A tryptophan with a phenylalanine beside it forms an aromatic patch near the end of a helix in the target, a reverse transcriptase zinc-binding domain-containing protein from Dendrobium. An 84-residue minibinder was set against this surface. All structures and binding effects were evaluated in silico, and none was measured.

Target sequence: MSGCDWHKMVWHKRHSIKHSVFTWLALMGGLKTANALQMRNIPAPKTCSLCNAQDETVAHLYFECCYSFNILCALIPGMHRFLLRPNILQVFEWLTVAFKDTPALLNFYLLICGCVIYSIWKEKNSRHFWNSIMSHTSLLLSIKRIIFEKVMRWGNSMELLDRL

Starting binder: MKYKGYSKTEQKLIDKIKKRYPDAPDDALPEFIKMMKNLNAKNKDDVFEVLDFLVDNGLIDLVQKILEALENKGSIEIEDFFDI

In silico complex, binder last:
Amino acid sequence: MSGCDWHKMVWHKRHSIKHSVFTWLALMGGLKTANALQMRNIPAPKTCSLCNAQDETVAHLYFECCYSFNILCALIPGMHRFLLRPNILQVFEWLTVAFKDTPALLNFYLLICGCVIYSIWKEKNSRHFWNSIMSHTSLLLSIKRIIFEKVMRWGNSMELLDRL
Amino acid sequence: MKYKGYSKTEQKLIDKIKKRYPDAPDDALPEFIKMMKNLNAKNKDDVFEVLDFLVDNGLIDLVQKILEALENKGSIEIEDFFDI
């Protein structure tokens, strides 16, 4: 018997294993940020490489950061209605309510959410370790391409993909 | 299971990873070692290929070790993985 609805949102019917593992790590505190990876030597916390305004923490990356939240807003309708930028569980709770009667849409946006989480993790590390920067627009298009490739084989793919 | 063509040090690491991850596919561990031998840590695409491979095979502690090595010394050596 499942003990928590967030488990069903992470491991939803259409999940991608890679994205779901990363979402699970972000929720459980298993993702190492730049500050945690610097073993003992930081006199000050490392600043988020995406927004350059706040310390890089998991809570900041998902989705207090303006960069990551803007990516989320571009892909999932209704995110702008939050008075404060949400965390992952608040996004899941909102999606569950908003799409309770349309499971195909719920699974679609949960897939997008997992893809955003993984893609943000890759981009922040790309910037941190290699000073390699993808523009906001290029990252968004990269995410859309990934979602397109995953959804094409679904029975209702045309309707869903039109929403990208 | 013993793997032909790998040094004694590499075989010890494979054995340690298999003990930590008994459900990992048997062919994933020698492939990881092969990828590490060819890895250029300054090439982002090489590193992300290894990271994606590790995540796909459930080897999450090794992902963290790669990022730690990059942060602390800017390079990645097979010896970085013996304390998992």

The patch consisted of the target's Trp130 and Phe129, with Trp121 nearby. The binder's third and fourth helices covered these rings with hydrophobic side chains, flanked by polar contacts from its Lys44, Asp52 and Glu71. All mutations were made in the binder, and each variant was compared with the parent sequence, meaning the best design up to that point.

The outlook for K44L, D52Y, L67W and L70G together was strongly negative, and no reliable complex was predicted. The variant removed the charged groups that had engaged the target's Ser126, Ser132, Lys18 and Lys122, enlarged one hydrophobic side chain and deleted another. No single mutation could be blamed.

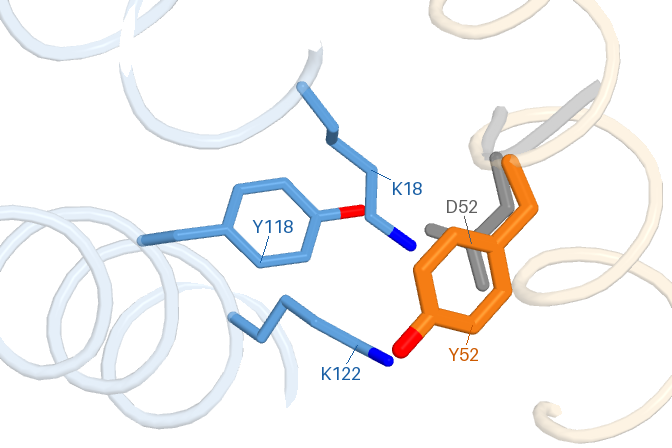
D52Y laid onto the parent's pose, with the old side chain gray, the new one orange, and the target's Lys18, Tyr118 and Lys122 blue. Only one of the repeated predictions is pictured each time, with dashes for its possible hydrogen bonds; the description keeps to bonds found in a majority of the models.

Introducing V47Y lowered the predicted affinity. Tyrosine lay against the target's Trp130 as valine had, but the binder's Ala41 lost its backbone hydrogen bond to that residue, and Lys44 lost its bonds to the target's Ser126 and Ser132. The larger ring may have displaced these neighbors.

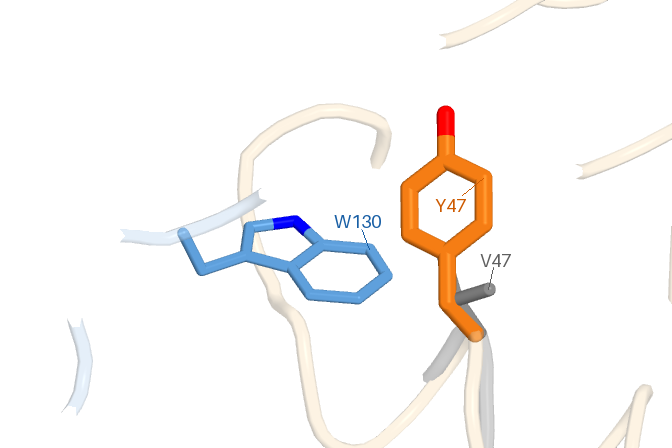
V47Y beside the target's Trp130.

With K44E, F48L, L51M and V55F, the binder was expected to bind less strongly. Glu44 kept a hydrogen bond to the target's Ser126 but not Ser132, Leu48 no longer reached the target's Ser126 or Trp130, and Met51 made no lasting contact. Phe55 picked up the target's Trp121, apparently too little to compensate.

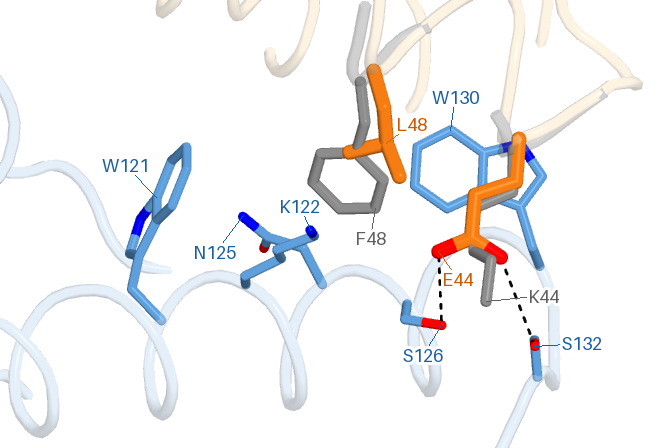
K44E and F48L near the target's Lys122, Ser126, Trp130 and Ser132.

When L70F was introduced, modelled binding weakened. The ring touched the same target residues as leucine, Phe129 and Trp130. Elsewhere the binder gained some contacts but lost the salt bridge from Asp52 to the target's Lys18, leaving the cause unclear.

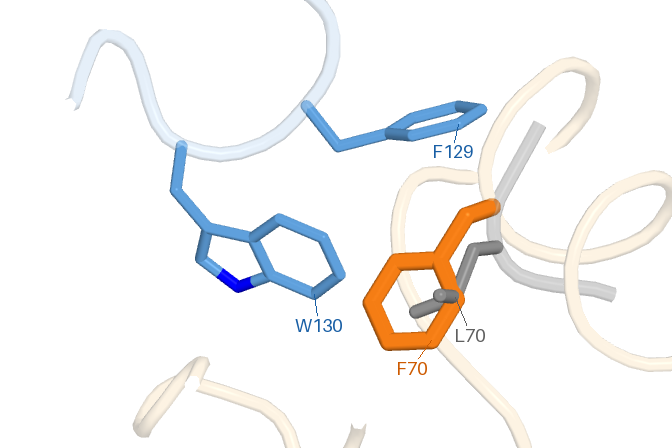
L70F with the target's Phe129 and Trp130.

The binder was changed by D23E, I60V, I66L and E71Y, and the prediction was impaired binding. Positions 23 and 66 stayed off the interface, and Val60 kept the contacts of isoleucine. Tyr71 reached the target's Ile42 and Ala44 but gave up the hydrogen bond to its His128, a possible cost that was not isolated.

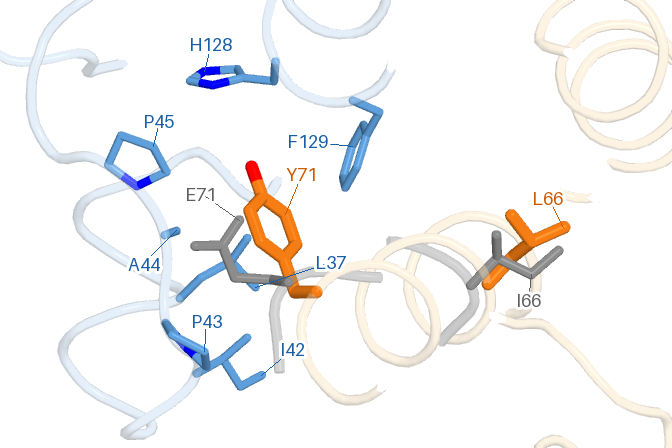
E71Y and I66L, with the target's Leu37, Ile42, His128 and Phe129.

For K42E, V47I, L51F and L70V, the computed outlook was very poor, with no dependable pose. In the parent, the binder's positions 42, 47 and 70 all bordered the target's Trp130, while Leu51 met its Trp121. Reshaping so much of the surface facing these rings may have spoiled the fit.

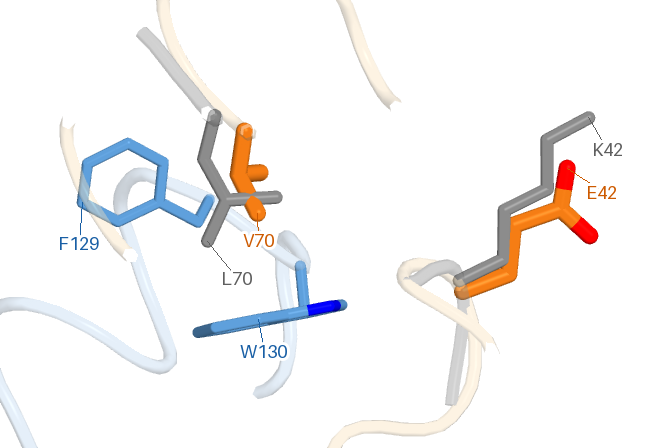
L70V and K42E near the target's Phe129 and Trp130.

D52L alone sharply lowered the predicted affinity, and the complex could not be modelled with confidence. Aspartate had formed salt bridges with the target's Lys18 and Lys122 and a hydrogen bond with its Tyr118. Leucine can do neither, which suggested that this basic patch needed a polar, probably acidic partner.

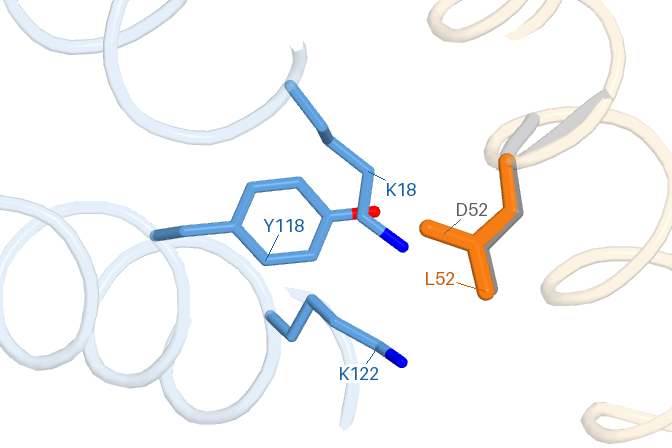
D52L laid onto the parent's pose, with the target's Lys18, Tyr118 and Lys122.

Carrying L67M, the binder was predicted to bind more strongly. Methionine kept leucine's contacts with the target's Leu37, Trp121 and Phe129 and added Asn125, although the binder's Val55 lost touch with the target's Phe22. An unbranched, flexible chain may have settled better between the rings. This variant became the parent sequence.

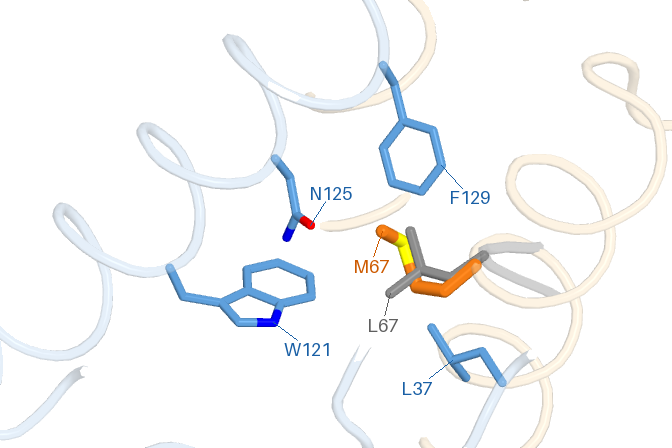
L67M among the target's Leu37, Trp121, Asn125 and Phe129.

Once E71A was introduced, computed binding weakened greatly. Alanine still touched the target's Gln38 and Phe129 but lost Leu37 and the hydrogen bond to His128. The binder's Asp52 also lost its salt bridge to the target's Lys122, so in this background the cost may have spread beyond the mutated site.

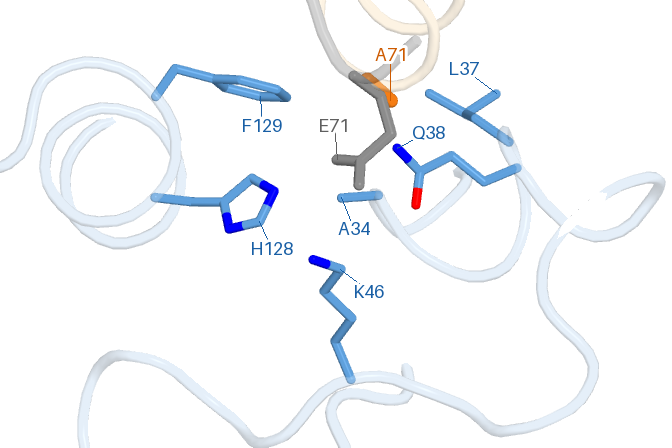
E71A with the target's Leu37, Gln38, His128 and Phe129.

The next mutation was L70A, and a severe impairment was predicted, with no trustworthy pose. Leucine had covered the target's Phe129 and Trp130, and a methyl group was probably too small to do so. Since phenylalanine had also fared worse, the position appeared to prefer a mid-sized aliphatic chain.

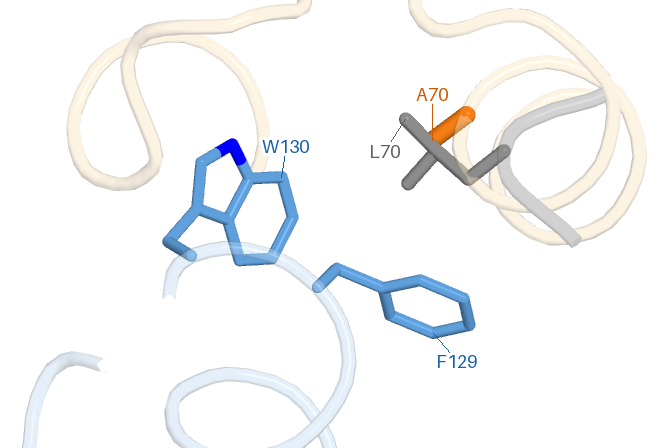
L70A facing the target's Phe129 and Trp130.

The predicted outlook for L51S, V63A, I66L and E71A was strongly negative. Ser51 and Ala63 only grazed the target's Trp121, where leucine and valine had rested, and Ala71 retained only its Phe129. A new salt bridge from the binder's Asp56 to the target's Lys18 replaced the one from Asp52, but overall the variant seemed to leave too little packing.

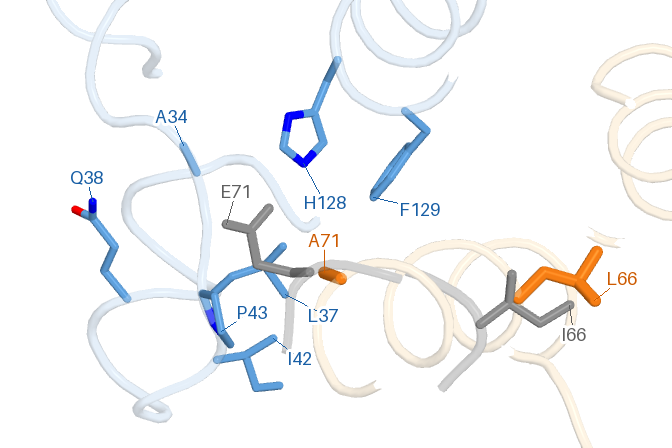
E71A and I66L, with the target's Leu37, Gln38, His128 and Phe129.

Introducing F48Y reduced the modelled affinity. Tyrosine kept contact with the target's Lys122 and Trp130 and formed a hydrogen bond to the Lys122 backbone, but no longer rested on Ser126. The added bond may not have repaid the cost of accommodating a hydroxyl.

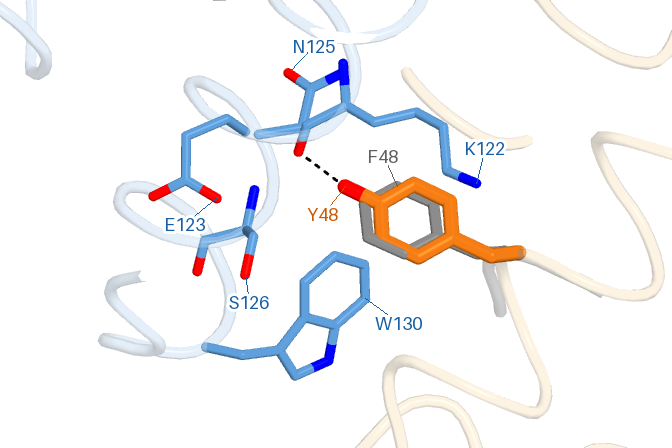
F48Y near the target's Lys122, Ser126 and Trp130.

With L51Q, V55P, Q64R and E68L, the binder was expected to bind far less strongly, and no convincing pose emerged. Proline tends to disrupt helices, and Pro55 fell in the binder's third, while Arg64 put a positive charge where glutamine had met the target's Lys32. Both were plausible causes, though neither was tested alone.

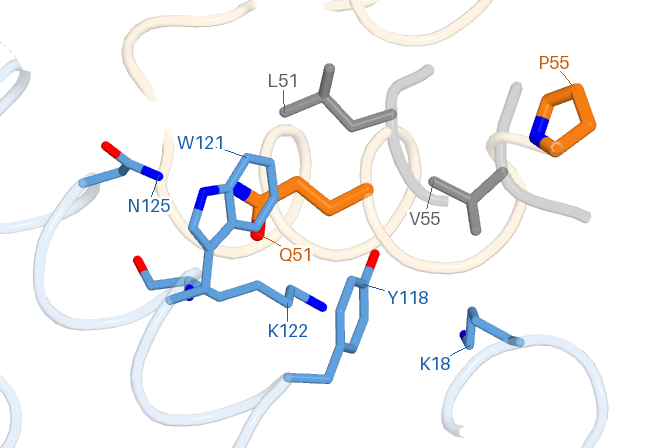
V55P and L51Q laid onto the parent's pose, with the target's Lys18, Tyr118 and Trp121.

When K44R was introduced, predicted binding stayed about the same. Arginine reproduced lysine's hydrogen bonds to the target's Ser126 and Ser132 and its packing against Trp130. Either long, basic side chain seemed to serve, and the parent kept lysine.

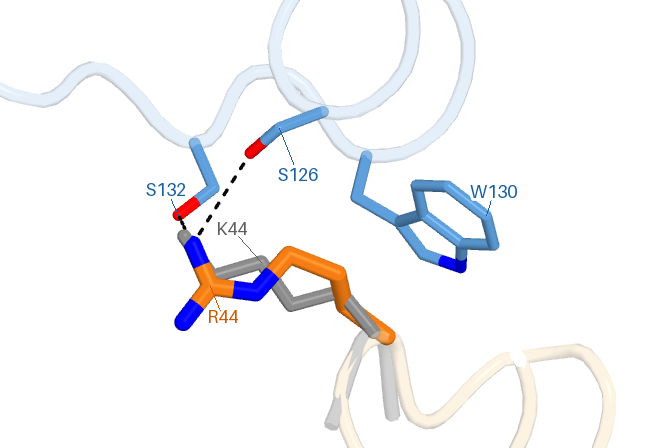
K44R with the target's Ser126, Trp130 and Ser132.

The binder was changed by Y3L, L51S, N57H and E71A, and the prediction was enhanced binding. Ser51 gave up packing on the target's Trp121 for hydrogen bonds to its Tyr118, which the binder's Asp52 backbone and Val55 also engaged. The backbone of the binder's Lys42 bonded to the target's Trp130. Leu3 stayed off the interface, His57 brushed the target's His19, and Ala71 touched only its Phe129.

These changes suggested a slightly shifted pose. No mutation could take sole credit, and context evidently mattered: E71A had fared badly alone, as had L51S and E71A alongside V63A and I66L. All four mutations were carried into the new parent sequence.

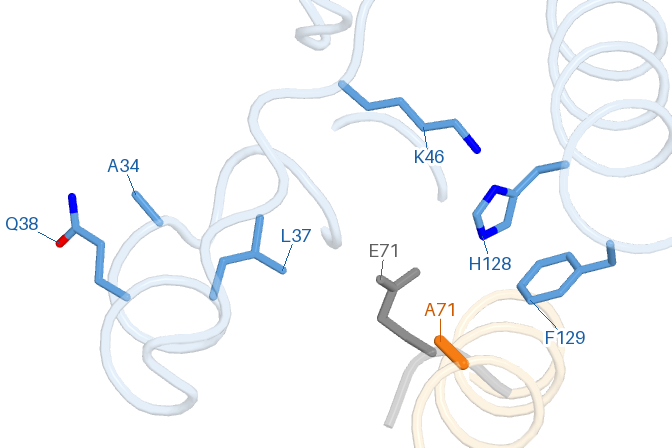
E71A with the target's Leu37, Gln38, His128 and Phe129.

For A41M, F48Y, V63I and E68Y, the computed outlook was very unfavorable, and no reliable complex was found. Tyr68 removed the acid that had paired with the target's Arg40, the other mutations added bulk near its Trp121 and Trp130, and F48Y had already been unfavorable alone. Their shares could not be separated.

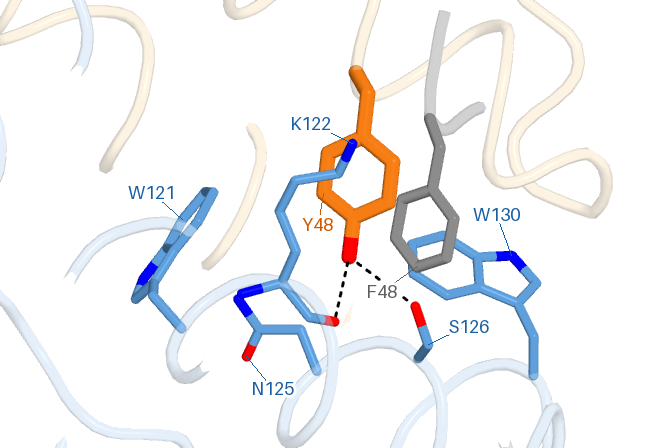
F48Y near the target's Trp121, Lys122, Ser126 and Trp130.

V63A greatly lowered the predicted affinity. Alanine no longer held contact with the target's Trp121, and the binder's hydrogen bonds from Ser51 to the target's Tyr118 and from Lys42 to its Trp130 were lost too. Valine may have steadied the whole pose, which could also help explain the earlier variant containing V63A.

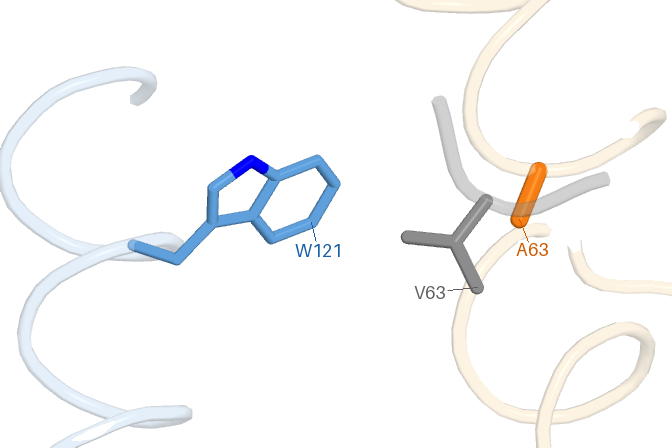
V63A beside the target's Trp121.

With S51L, H57N, I60V and M67L, the binder was predicted to bind much less strongly. Leu51 returned to the target's Trp121 without bonding to Tyr118, Val60 touched its Val21 instead of Phe22, Thr23 and Ala26, and Leu67 lost its Asn125 and Phe129. The binder's Asp52 also swapped the target's Lys122 for Lys18. The result agreed with the earlier gain from methionine, although the mutations again acted together.

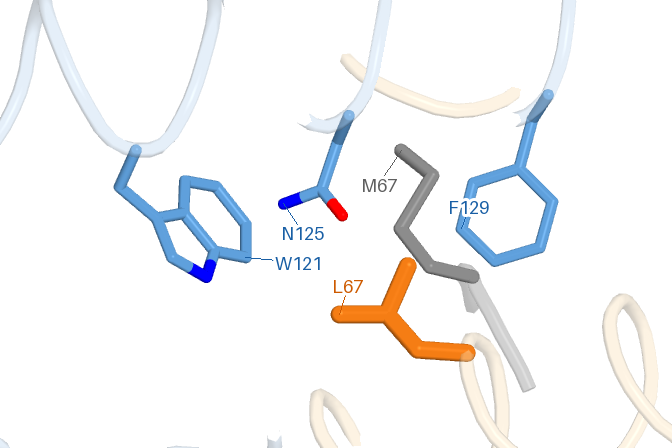
M67L with the target's Trp121, Asn125 and Phe129.

The best design carried Y3L, L51S, N57H, L67M and E71A. It had a confidently modelled interface and was predicted to bind far better than the starting binder.

Final sequence: MKLKGYSKTEQKLIDKIKKRYPDAPDDALPEFIKMMKNLNAKNKDDVFEVSDFLVDHGLIDLVQKIMEALANKGSIEIEDFFDI

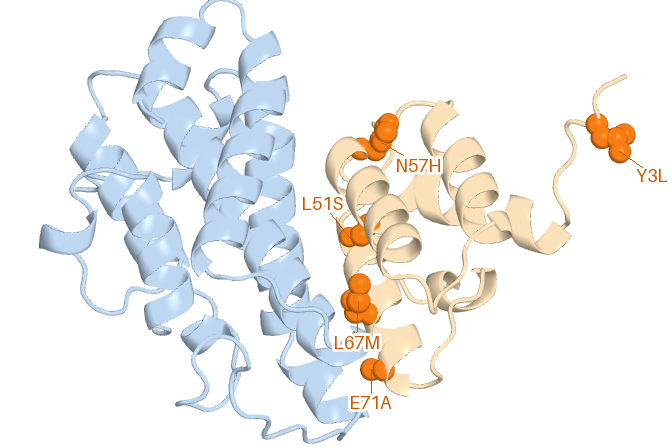
The final complex, with the target pale blue, the binder pale orange and side chains that differ from the start as orange spheres.

For this target, the predictions favored closely fitted hydrophobic cover over Trp121, Phe129 and Trp130. On the binder, that meant Val47, Phe48 and Leu70 against the target's Trp130, Val63 against its Trp121, and a flexible Met67 spanning its Trp121, Asn125 and Phe129. The binder's Ile60 extended this cover to the target's Phe22, Thr23 and Ala26.

Around that core, they favored an acid at binder position 52 for the target's Tyr118 and Lys122, and lysine or arginine at 44 for its Ser126 and Ser132. The best design also paired its Asp56 with the target's Lys150 and its Glu68 with Arg40, while Ser51 and Ala71 were favored only as part of one combination. The changes to avoid, by these predictions, were a hydrophobic residue at binder position 52, alanine at 63 or 70, tyrosine at 47 or 48, and phenylalanine at 70.